Tuning a nanobody against a RapZ C-terminal domain protein

The surface this nanobody covers is mostly helical, a mix of exposed hydrophobic side chains and polar or charged ones. It belongs to a RapZ C-terminal domain-containing protein from Pseudonocardiaceae, and the sequence shown may be just one domain.

Target: MTFHLTSFGYLHGTPPTADRVEDVRDRLRDPAAARDILDLDGHHPRVQAVVLNTPGAIQLLDNLVNYCELPATPNRIAIGCAGGRHRAPSLTELLAGLLRGRGHQVTVEHRDVHRPRVLHPN

Starting nanobody: QVQLVESGGGLVQAGGSLRLSCAASGSIIGISINGWYRQAPGKQRDFLAVIFPNGTIAYADSVKGRFTISRDNAKNTAYLQMNSLKVEDTAVYYCAATGMRPSVRQYWGQGTQVTVSS

In silico complex, binder last:
């Protein structure tokens, strides 16, 4: 079975059509004081390492892998954070790597990873 | 149940080198996310380095250029080569492995002491 993973930002539109939509805005705290990764995106292994070390990330990845490996499971998973640049693309890449290492075929799309950051307007 | 055992720590003069090893009880190093961390007395555990299953690597800024993470899948062992050691590198060093079957879990070693004297 081939899994289709999509990362997105809630600030850039509604979630993509998927069998499971995982909202990580409140599940994974934005890494505190990680100024050196602000200009990087979730393709970068430094950002992936920061996200992996966020409390709850490993448990969420375990849950998602278990979901994907259920019998007769639908194969489209979307992961969303606020901006779609750091948390969601990083988790999507981590999940893809875990699924591939377990023998699954996986496609990955990052919908919003190259979009400009949405700064807090007043 | 996977067990990780760190070795290679000890006392070293500033400017010196050590190589830490992390041996796993299962044949899993090449399919997991392997990381090195350290904890000095009274401080939180700090991230140092990670190697992903696809071979990509990330380092903390404080050790980039001085430390090198690697692995030997045939020996089921991950390594941390530490060069140009400083007194502030004194800590207990831990390895971790994440993403092993059957479930996605993170396993930790018990740690190895590294002491850098000036």
């Amino acid at each position: 079975m081939t899994f289709h993973l999509t990362s997105f930002g809630y600030l850039h539109g509604t979630p993509p059509t998927a069998d499971r939509v995982e909202d990580v805005r409140d599940r994974l705290r934005d890494p505190a004081a990680a100024r050196d990764i602000l200009d990087l995106d979730g393709h970068h292994p430094r950002v992936q390492a920061v996200v992996l070390n966020t409390p709850g990330a490993i448990q969420l990845l375990d849950n998602l892998v278990n979901y994907c490996e259920l019998p007769a499971t639908p194969n489209r998973i979307a992961i969303g954070c606020a901006g779609g640049r750091h948390r969601a693309p990083s988790l999507t890449e981590l999940l893809a790597g875990l699924l591939r290492g377990r023998g699954h075929q996986v496609t990955v799309e990052h919908r919003d990873v190259h979009r400009p950051r949405v700064l807090h307007p007043n | 149940q996977v067990q990780l055992v760190e070795s290679g720590g000890g006392l070293v003069q500033a400017g010196g080198s050590l190589r830490l090893s992390c041996a796993a009880s299962g044949s899993i190093i090449g399919i997991s996310i392997n990381g090195w961390y350290r904890q000095a007395p009274g401080k939180q555990r700090d991230f140092l380095a990670v190697i992903f299953p696809n071979g990509t690597i990330a380092y903390a800024d404080s050790v980039k250029g001085r430390f090198t993470i690697s692995r030997d899948n045939a020996k089921n062992t991950a390594y941390l080569q530490m060069n140009s050691l400083k007194v502030e590198d004194t800590a207990v060093y831990y390895c971790a492995a994440t993403g092993m079957r059957p479930s996605v879990r993170q396993y930790w070693g018990q740690g190895t002491q590294v002491t850098v004297s000036s």

All structures and effects on binding here are computed, judged from predicted interfaces and not measured. Numbering runs sequentially along each chain, without an antibody scheme.

At the start, the binder uses all three variable loops. CDR1 meets target Leu52, CDR2 lies around target Pro45, and CDR3 spans target Ile58, Asp62, Leu98 and Arg102, with framework residues joining in. Each variant is made from, and compared with, the current lead, the best design so far.

What does T98V do in CDR3?

Result: The variant is predicted to bind more tightly and becomes the current lead. Binder Thr98 only grazes target Leu52 and Ile58, whereas Val98 rests against Leu52. Binder Met100 also gains contact with target Arg102. Valine has threonine's shape with a methyl in place of the hydroxyl, which probably suits these hydrophobic neighbors better.

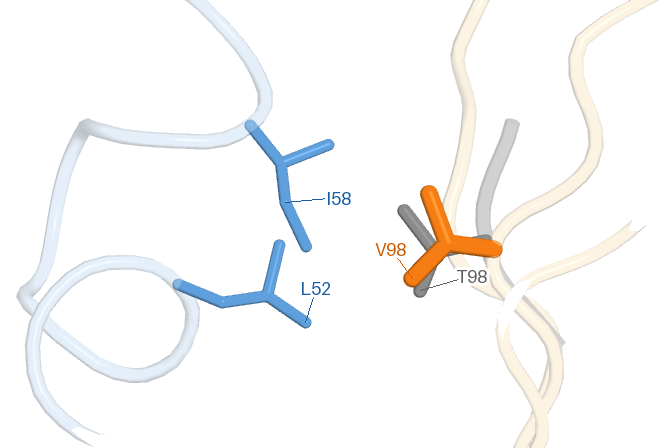
T98V beside target Leu52 and Ile58, with the old side chain in gray, the new one in orange and target residues in blue. The close-ups each come from a single predicted structure, whose polar contacts are dashed; the text goes by what most predictions agree on, which may be fewer bonds.

How does Q106R, adding a positive charge to CDR3, fare?

Result: Predicted binding is about the same, so the current lead stands. Binder Gln106 leans on target Ile58, while arginine instead hydrogen bonds to target Asn53 and the Leu52 backbone. Binder Met100 stops packing against target Arg102. The polar gains may simply offset the lost packing.

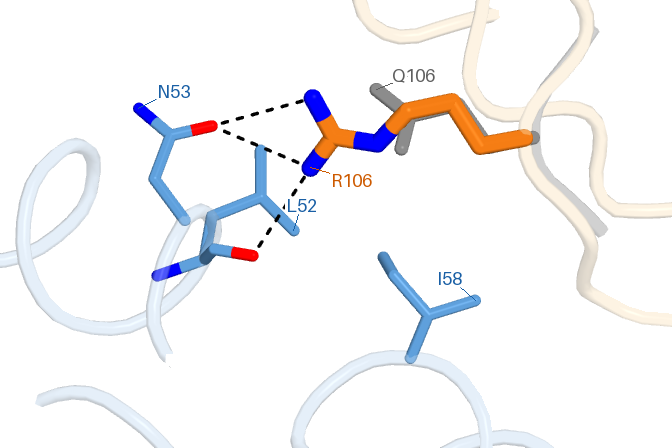
Q106R with target Leu52, Asn53 and Ile58.

What follows when T56L puts a larger, hydrophobic side chain in CDR2?

Result: The variant is predicted to bind about as tightly and is set aside. Leucine turns binder Thr56's faint touch on target Pro45 into real packing, but an added contact need not improve the interface as a whole.

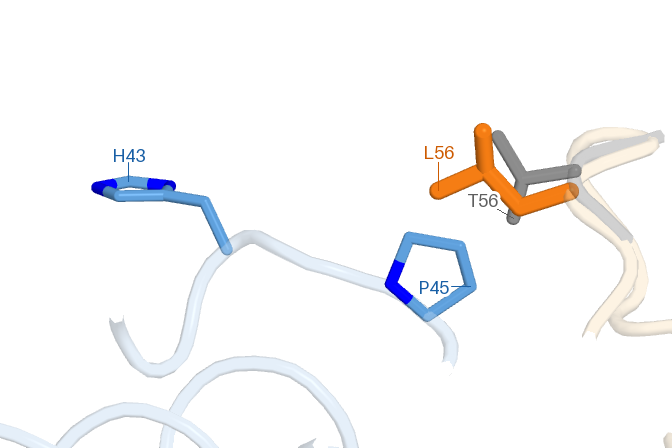
T56L with target His43 and Pro45.

Next door, what does the negative charge of I57E do?

Result: Predicted binding hardly moves, and binder Ile57 stays. Both side chains only brush target Pro45, which may explain why such different chemistry is tolerated. Packing between binder Met100 and target Arg102 drops out without evident cost.

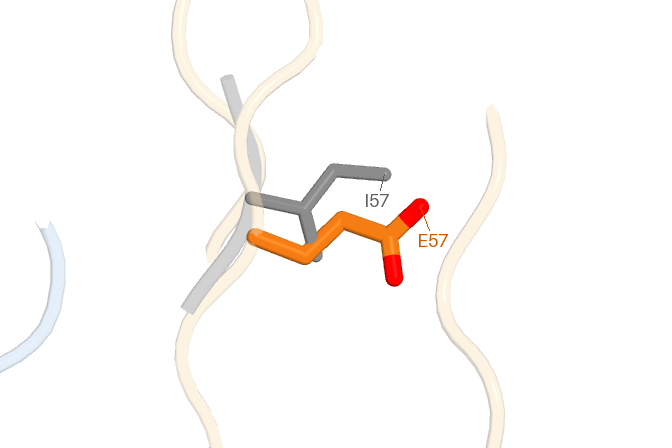
I57E, with no target residue close enough to draw.

Does it matter which positive residue CDR3 carries, as in R101K?

Result: The swap leaves predicted binding about level and is not kept. Binder Arg101 lies against target Arg102 and hydrogen bonds to its backbone. Lysine retains the packing without the bond, suggesting that this bond contributes little.

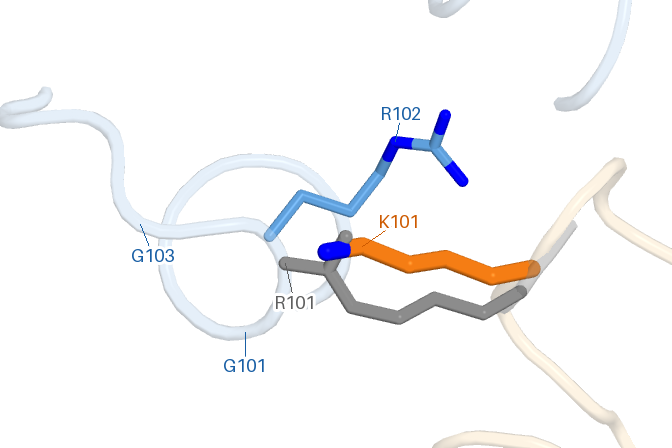
R101K with target Gly101, Arg102 and Gly103.

What happens when V98W brings a large aromatic ring to CDR3?

Result: This variant is predicted to bind far more weakly, and the current lead keeps Val98. That valine sits against target Leu52, but with tryptophan the binder cannot be placed reliably, so there are no new contacts to read. A likely explanation is that the space fits a small branched side chain and cannot hold a double ring.

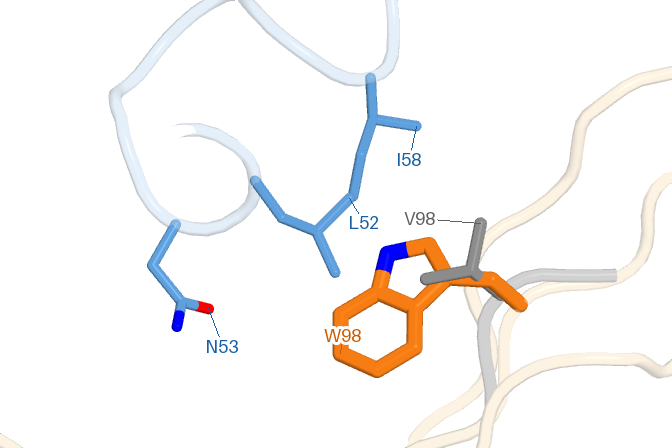
V98W laid onto the earlier design's pose, with target Leu52, Asn53 and Ile58.

What about trimming a carbon from CDR2 with I57V?

Result: No real change in binding is predicted, and the swap is dropped. Valine, like isoleucine, only skims target Pro45, and binder Met100 again loses its packing on target Arg102. Together with I57E, this suggests that binder position 57 is peripheral.

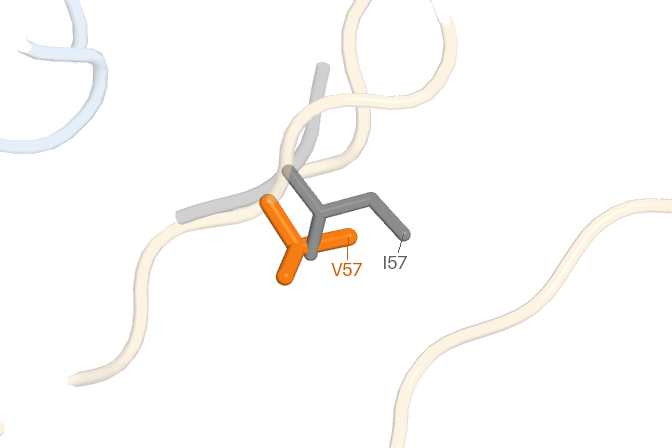
I57V, with no target residue near enough to be shown.

How does CDR3 respond to the polar amide of M100Q?

Result: The variant is predicted to bind much as before, so binder Met100 remains. Methionine contacts target Leu98, Gly101 and Arg102. Glutamine gives up the Arg102 packing but adds a hydrogen bond to the target's Leu98 backbone, apparently an even trade. Both residues hydrogen bond to target Arg102 through their own backbone.

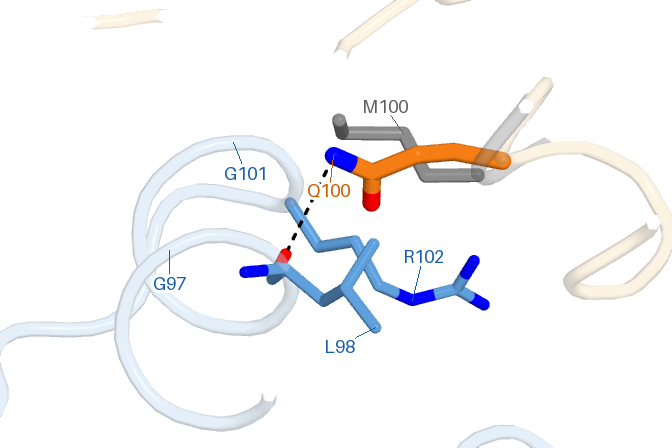
M100Q with target Gly97, Leu98, Gly101 and Arg102.

What happens when S32F brings an aromatic ring to CDR1?

Result: The nanobody is predicted to bind more tightly, and the current lead now carries T98V+S32F. Binder Ser32 has no consistent contact, whereas Phe32 reaches target Gly97 and Leu98. Glycine has no side chain, so it plausibly leaves room for a ring to lie on the helix beside the leucine. Elsewhere, binder Phe47 picks up target Arg46 and binder Val50 picks up target Ala49, while binder Met100 stops packing against target Leu98 and Arg102.

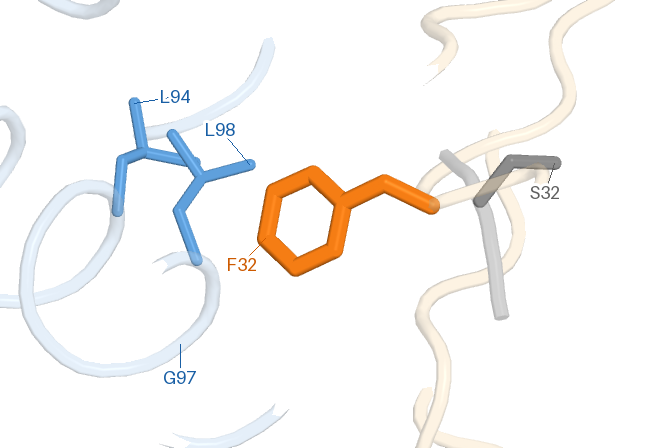
S32F with target Leu94, Gly97 and Leu98.

With binder Phe32 in place, what does Q106R do?

Result: Once again predicted binding is about unchanged, and glutamine stays. Binder Gln106 now hydrogen bonds to target Asn53 as well as touching Ile58. Arginine keeps an Asn53 bond and exchanges the packing for a bond to the target's Leu52 backbone. Binder Asp61 gains a salt bridge with target Arg46, but binder Phe47, Val50 and Thr56 lose packing on target Arg46, Ala49 and Pro45, respectively. Gains and losses seem to cancel.

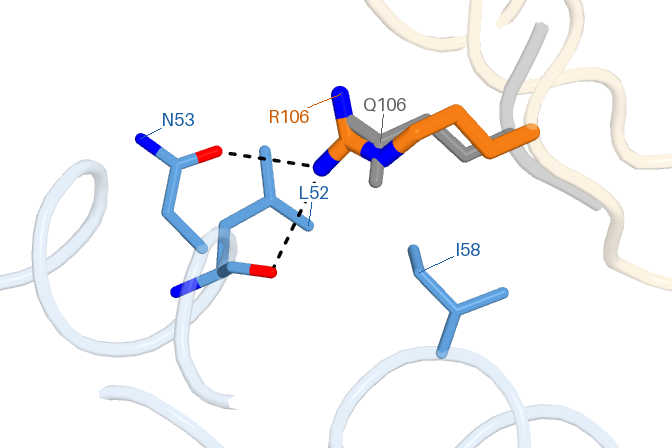
Q106R beside target Leu52, Asn53 and Ile58.

What comes of a long, charged side chain in CDR3, with M100R?

Result: The variant is predicted to bind far more weakly and is discarded. The contacts do not explain this. Arginine keeps methionine's packing on target Gly101 and its backbone bond to target Arg102, and binder Val98 even regains contact with target Leu52. Since neutral glutamine is tolerated here in an earlier lead, positive charge near target Arg102 is a possible cause.

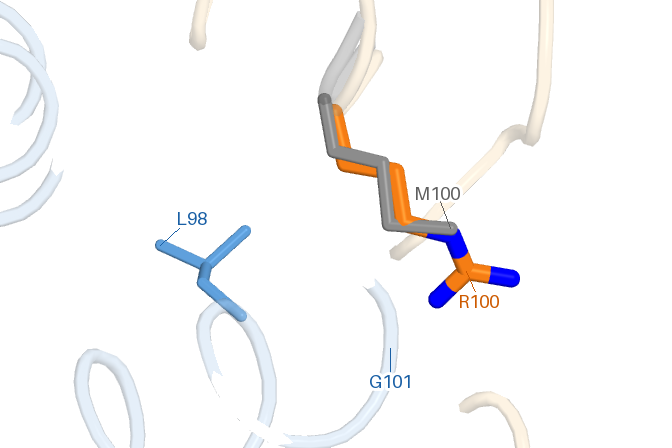
M100R with target Leu98 and Gly101.

Back in CDR2, how does T56N compare?

Result: Binding is predicted to stay about the same, leaving the current lead in place. Binder Thr56 rests on target Pro45 in this lead, and asparagine does too. Binder Phe32 gains target Leu94, while binder Tyr37 loses packing against target Asn53. Binder position 56 appears to accept both polar and hydrophobic residues.

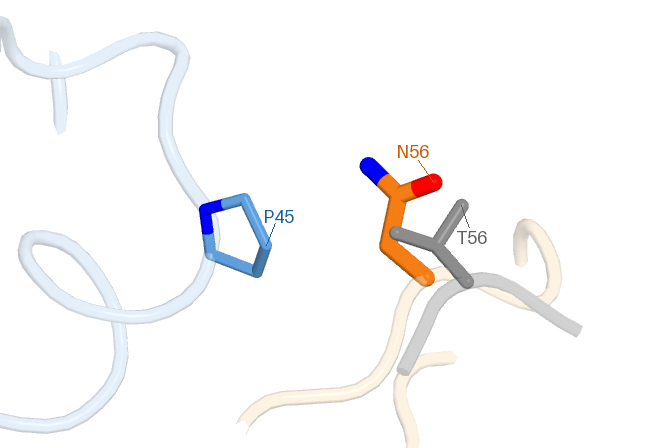
T56N with target Pro45.

What if R101Y trades a CDR3 charge for a ring?

Result: The variant is predicted to bind neither more tightly nor more weakly to any clear degree, and is not adopted. Tyrosine reproduces arginine's hydrogen bond to the backbone of target Gly101 and its packing against target Arg102. Reach may matter more here than charge.

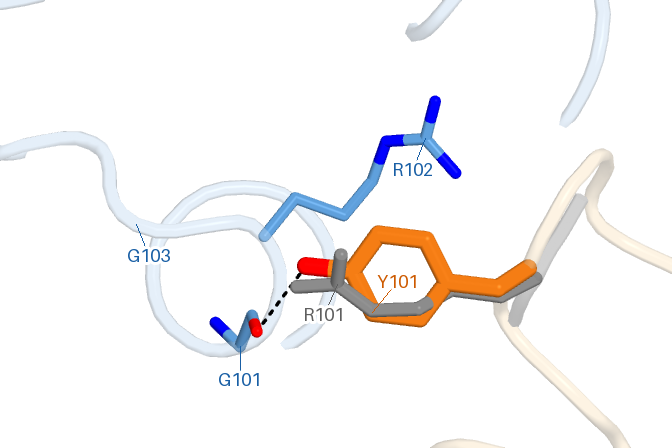
R101Y with target Gly101, Arg102 and Gly103.

And the same swap farther along the loop, R105Y?

Result: Predicted binding holds steady, and binder Arg105 is retained. Either side chain makes only glancing contact with target Ile58, so there is probably little to gain or lose.

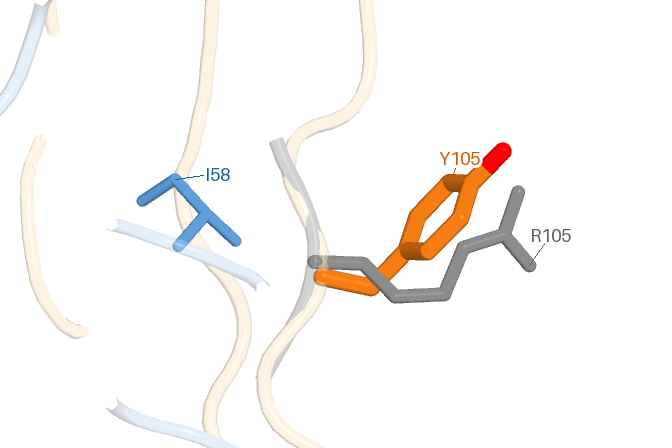
R105Y with target Ile58.

What does a hydrophobic side chain bring to CDR3 in Q106L?

Result: Little changes in predicted binding, so the current lead stands. Leucine keeps the contact with target Ile58 but cannot make glutamine's hydrogen bond to target Asn53. Binder Ile33 also loses target Leu52, and binder Arg101 comes near the like charge of target Arg102. The lost bond appears dispensable.

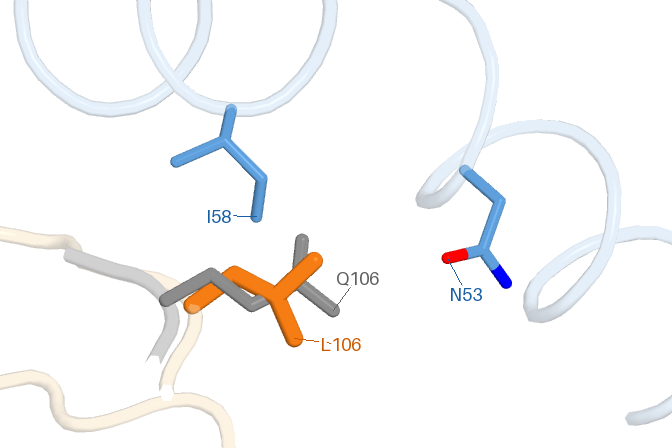
Q106L with target Asn53 and Ile58.

How does enlarging a hydrophobic CDR3 residue with V104F play out?

Result: The nanobody is predicted to bind far more weakly, and binder Val104 stays. Valine nestles against target Asp62 and Leu98, with its backbone hydrogen bonded to Asp62. Phenylalanine adds target Ile58 and Leu61 but loses that bond. The backbone bond from binder Met100 to target Arg102 also goes, as does the packing of binder Tyr37 on target Asn53 and binder Thr56 on target Pro45. The ring probably props the binder away from its earlier fit.

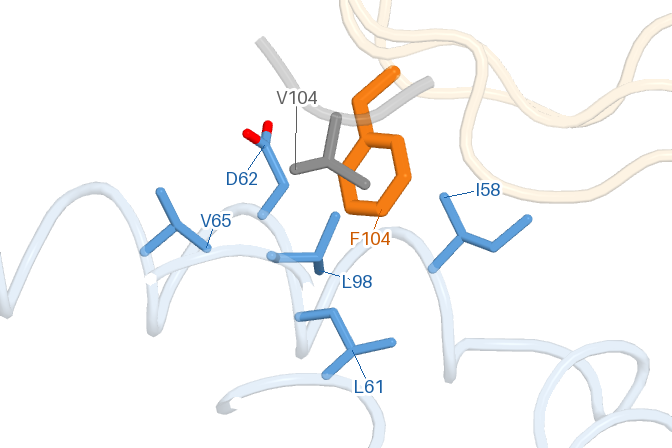
V104F with target Ile58, Leu61, Asp62, Val65 and Leu98.

The best design overall is T98V+S32F. It is predicted to bind far more tightly than the starting nanobody, with moderate confidence in the modelled interface.

Final nanobody: QVQLVESGGGLVQAGGSLRLSCAASGSIIGIFINGWYRQAPGKQRDFLAVIFPNGTIAYADSVKGRFTISRDNAKNTAYLQMNSLKVEDTAVYYCAAVGMRPSVRQYWGQGTQVTVSS

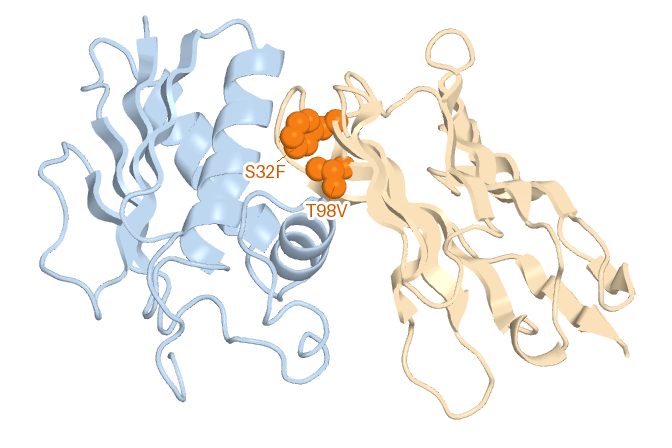
The whole final complex, with the target in pale blue, the binder in pale orange and the side chains changed by T98V+S32F as orange spheres.

For this target, the predictions favor hydrophobic side chains sized to the available space. Binder position 32 benefits from an aromatic ring over target Gly97 and Leu98. Compact valine suits binder position 98, near target Leu52 and Ile58, and position 104, against target Asp62 and Leu98.

Around these, the backbone of binder Met100 and Pro102 bonds to target Arg102, and that of binder Val104 to target Asp62. Binder Ile33, Tyr37, Phe47, Val50, Phe52 and Ala58 cover the target stretch from Pro45 to Asn53 with mostly nonpolar or aromatic side chains, though no swap tests them. Binder positions 56, 57, 101, 105 and 106 tolerate the alternatives tried, with no predicted gain.

The predictions argue against bulky rings at binder positions 98 and 104, and against arginine at 100, where neutral methionine or glutamine fares better. They favor filling open surface while preserving the backbone hydrogen bonds of CDR3.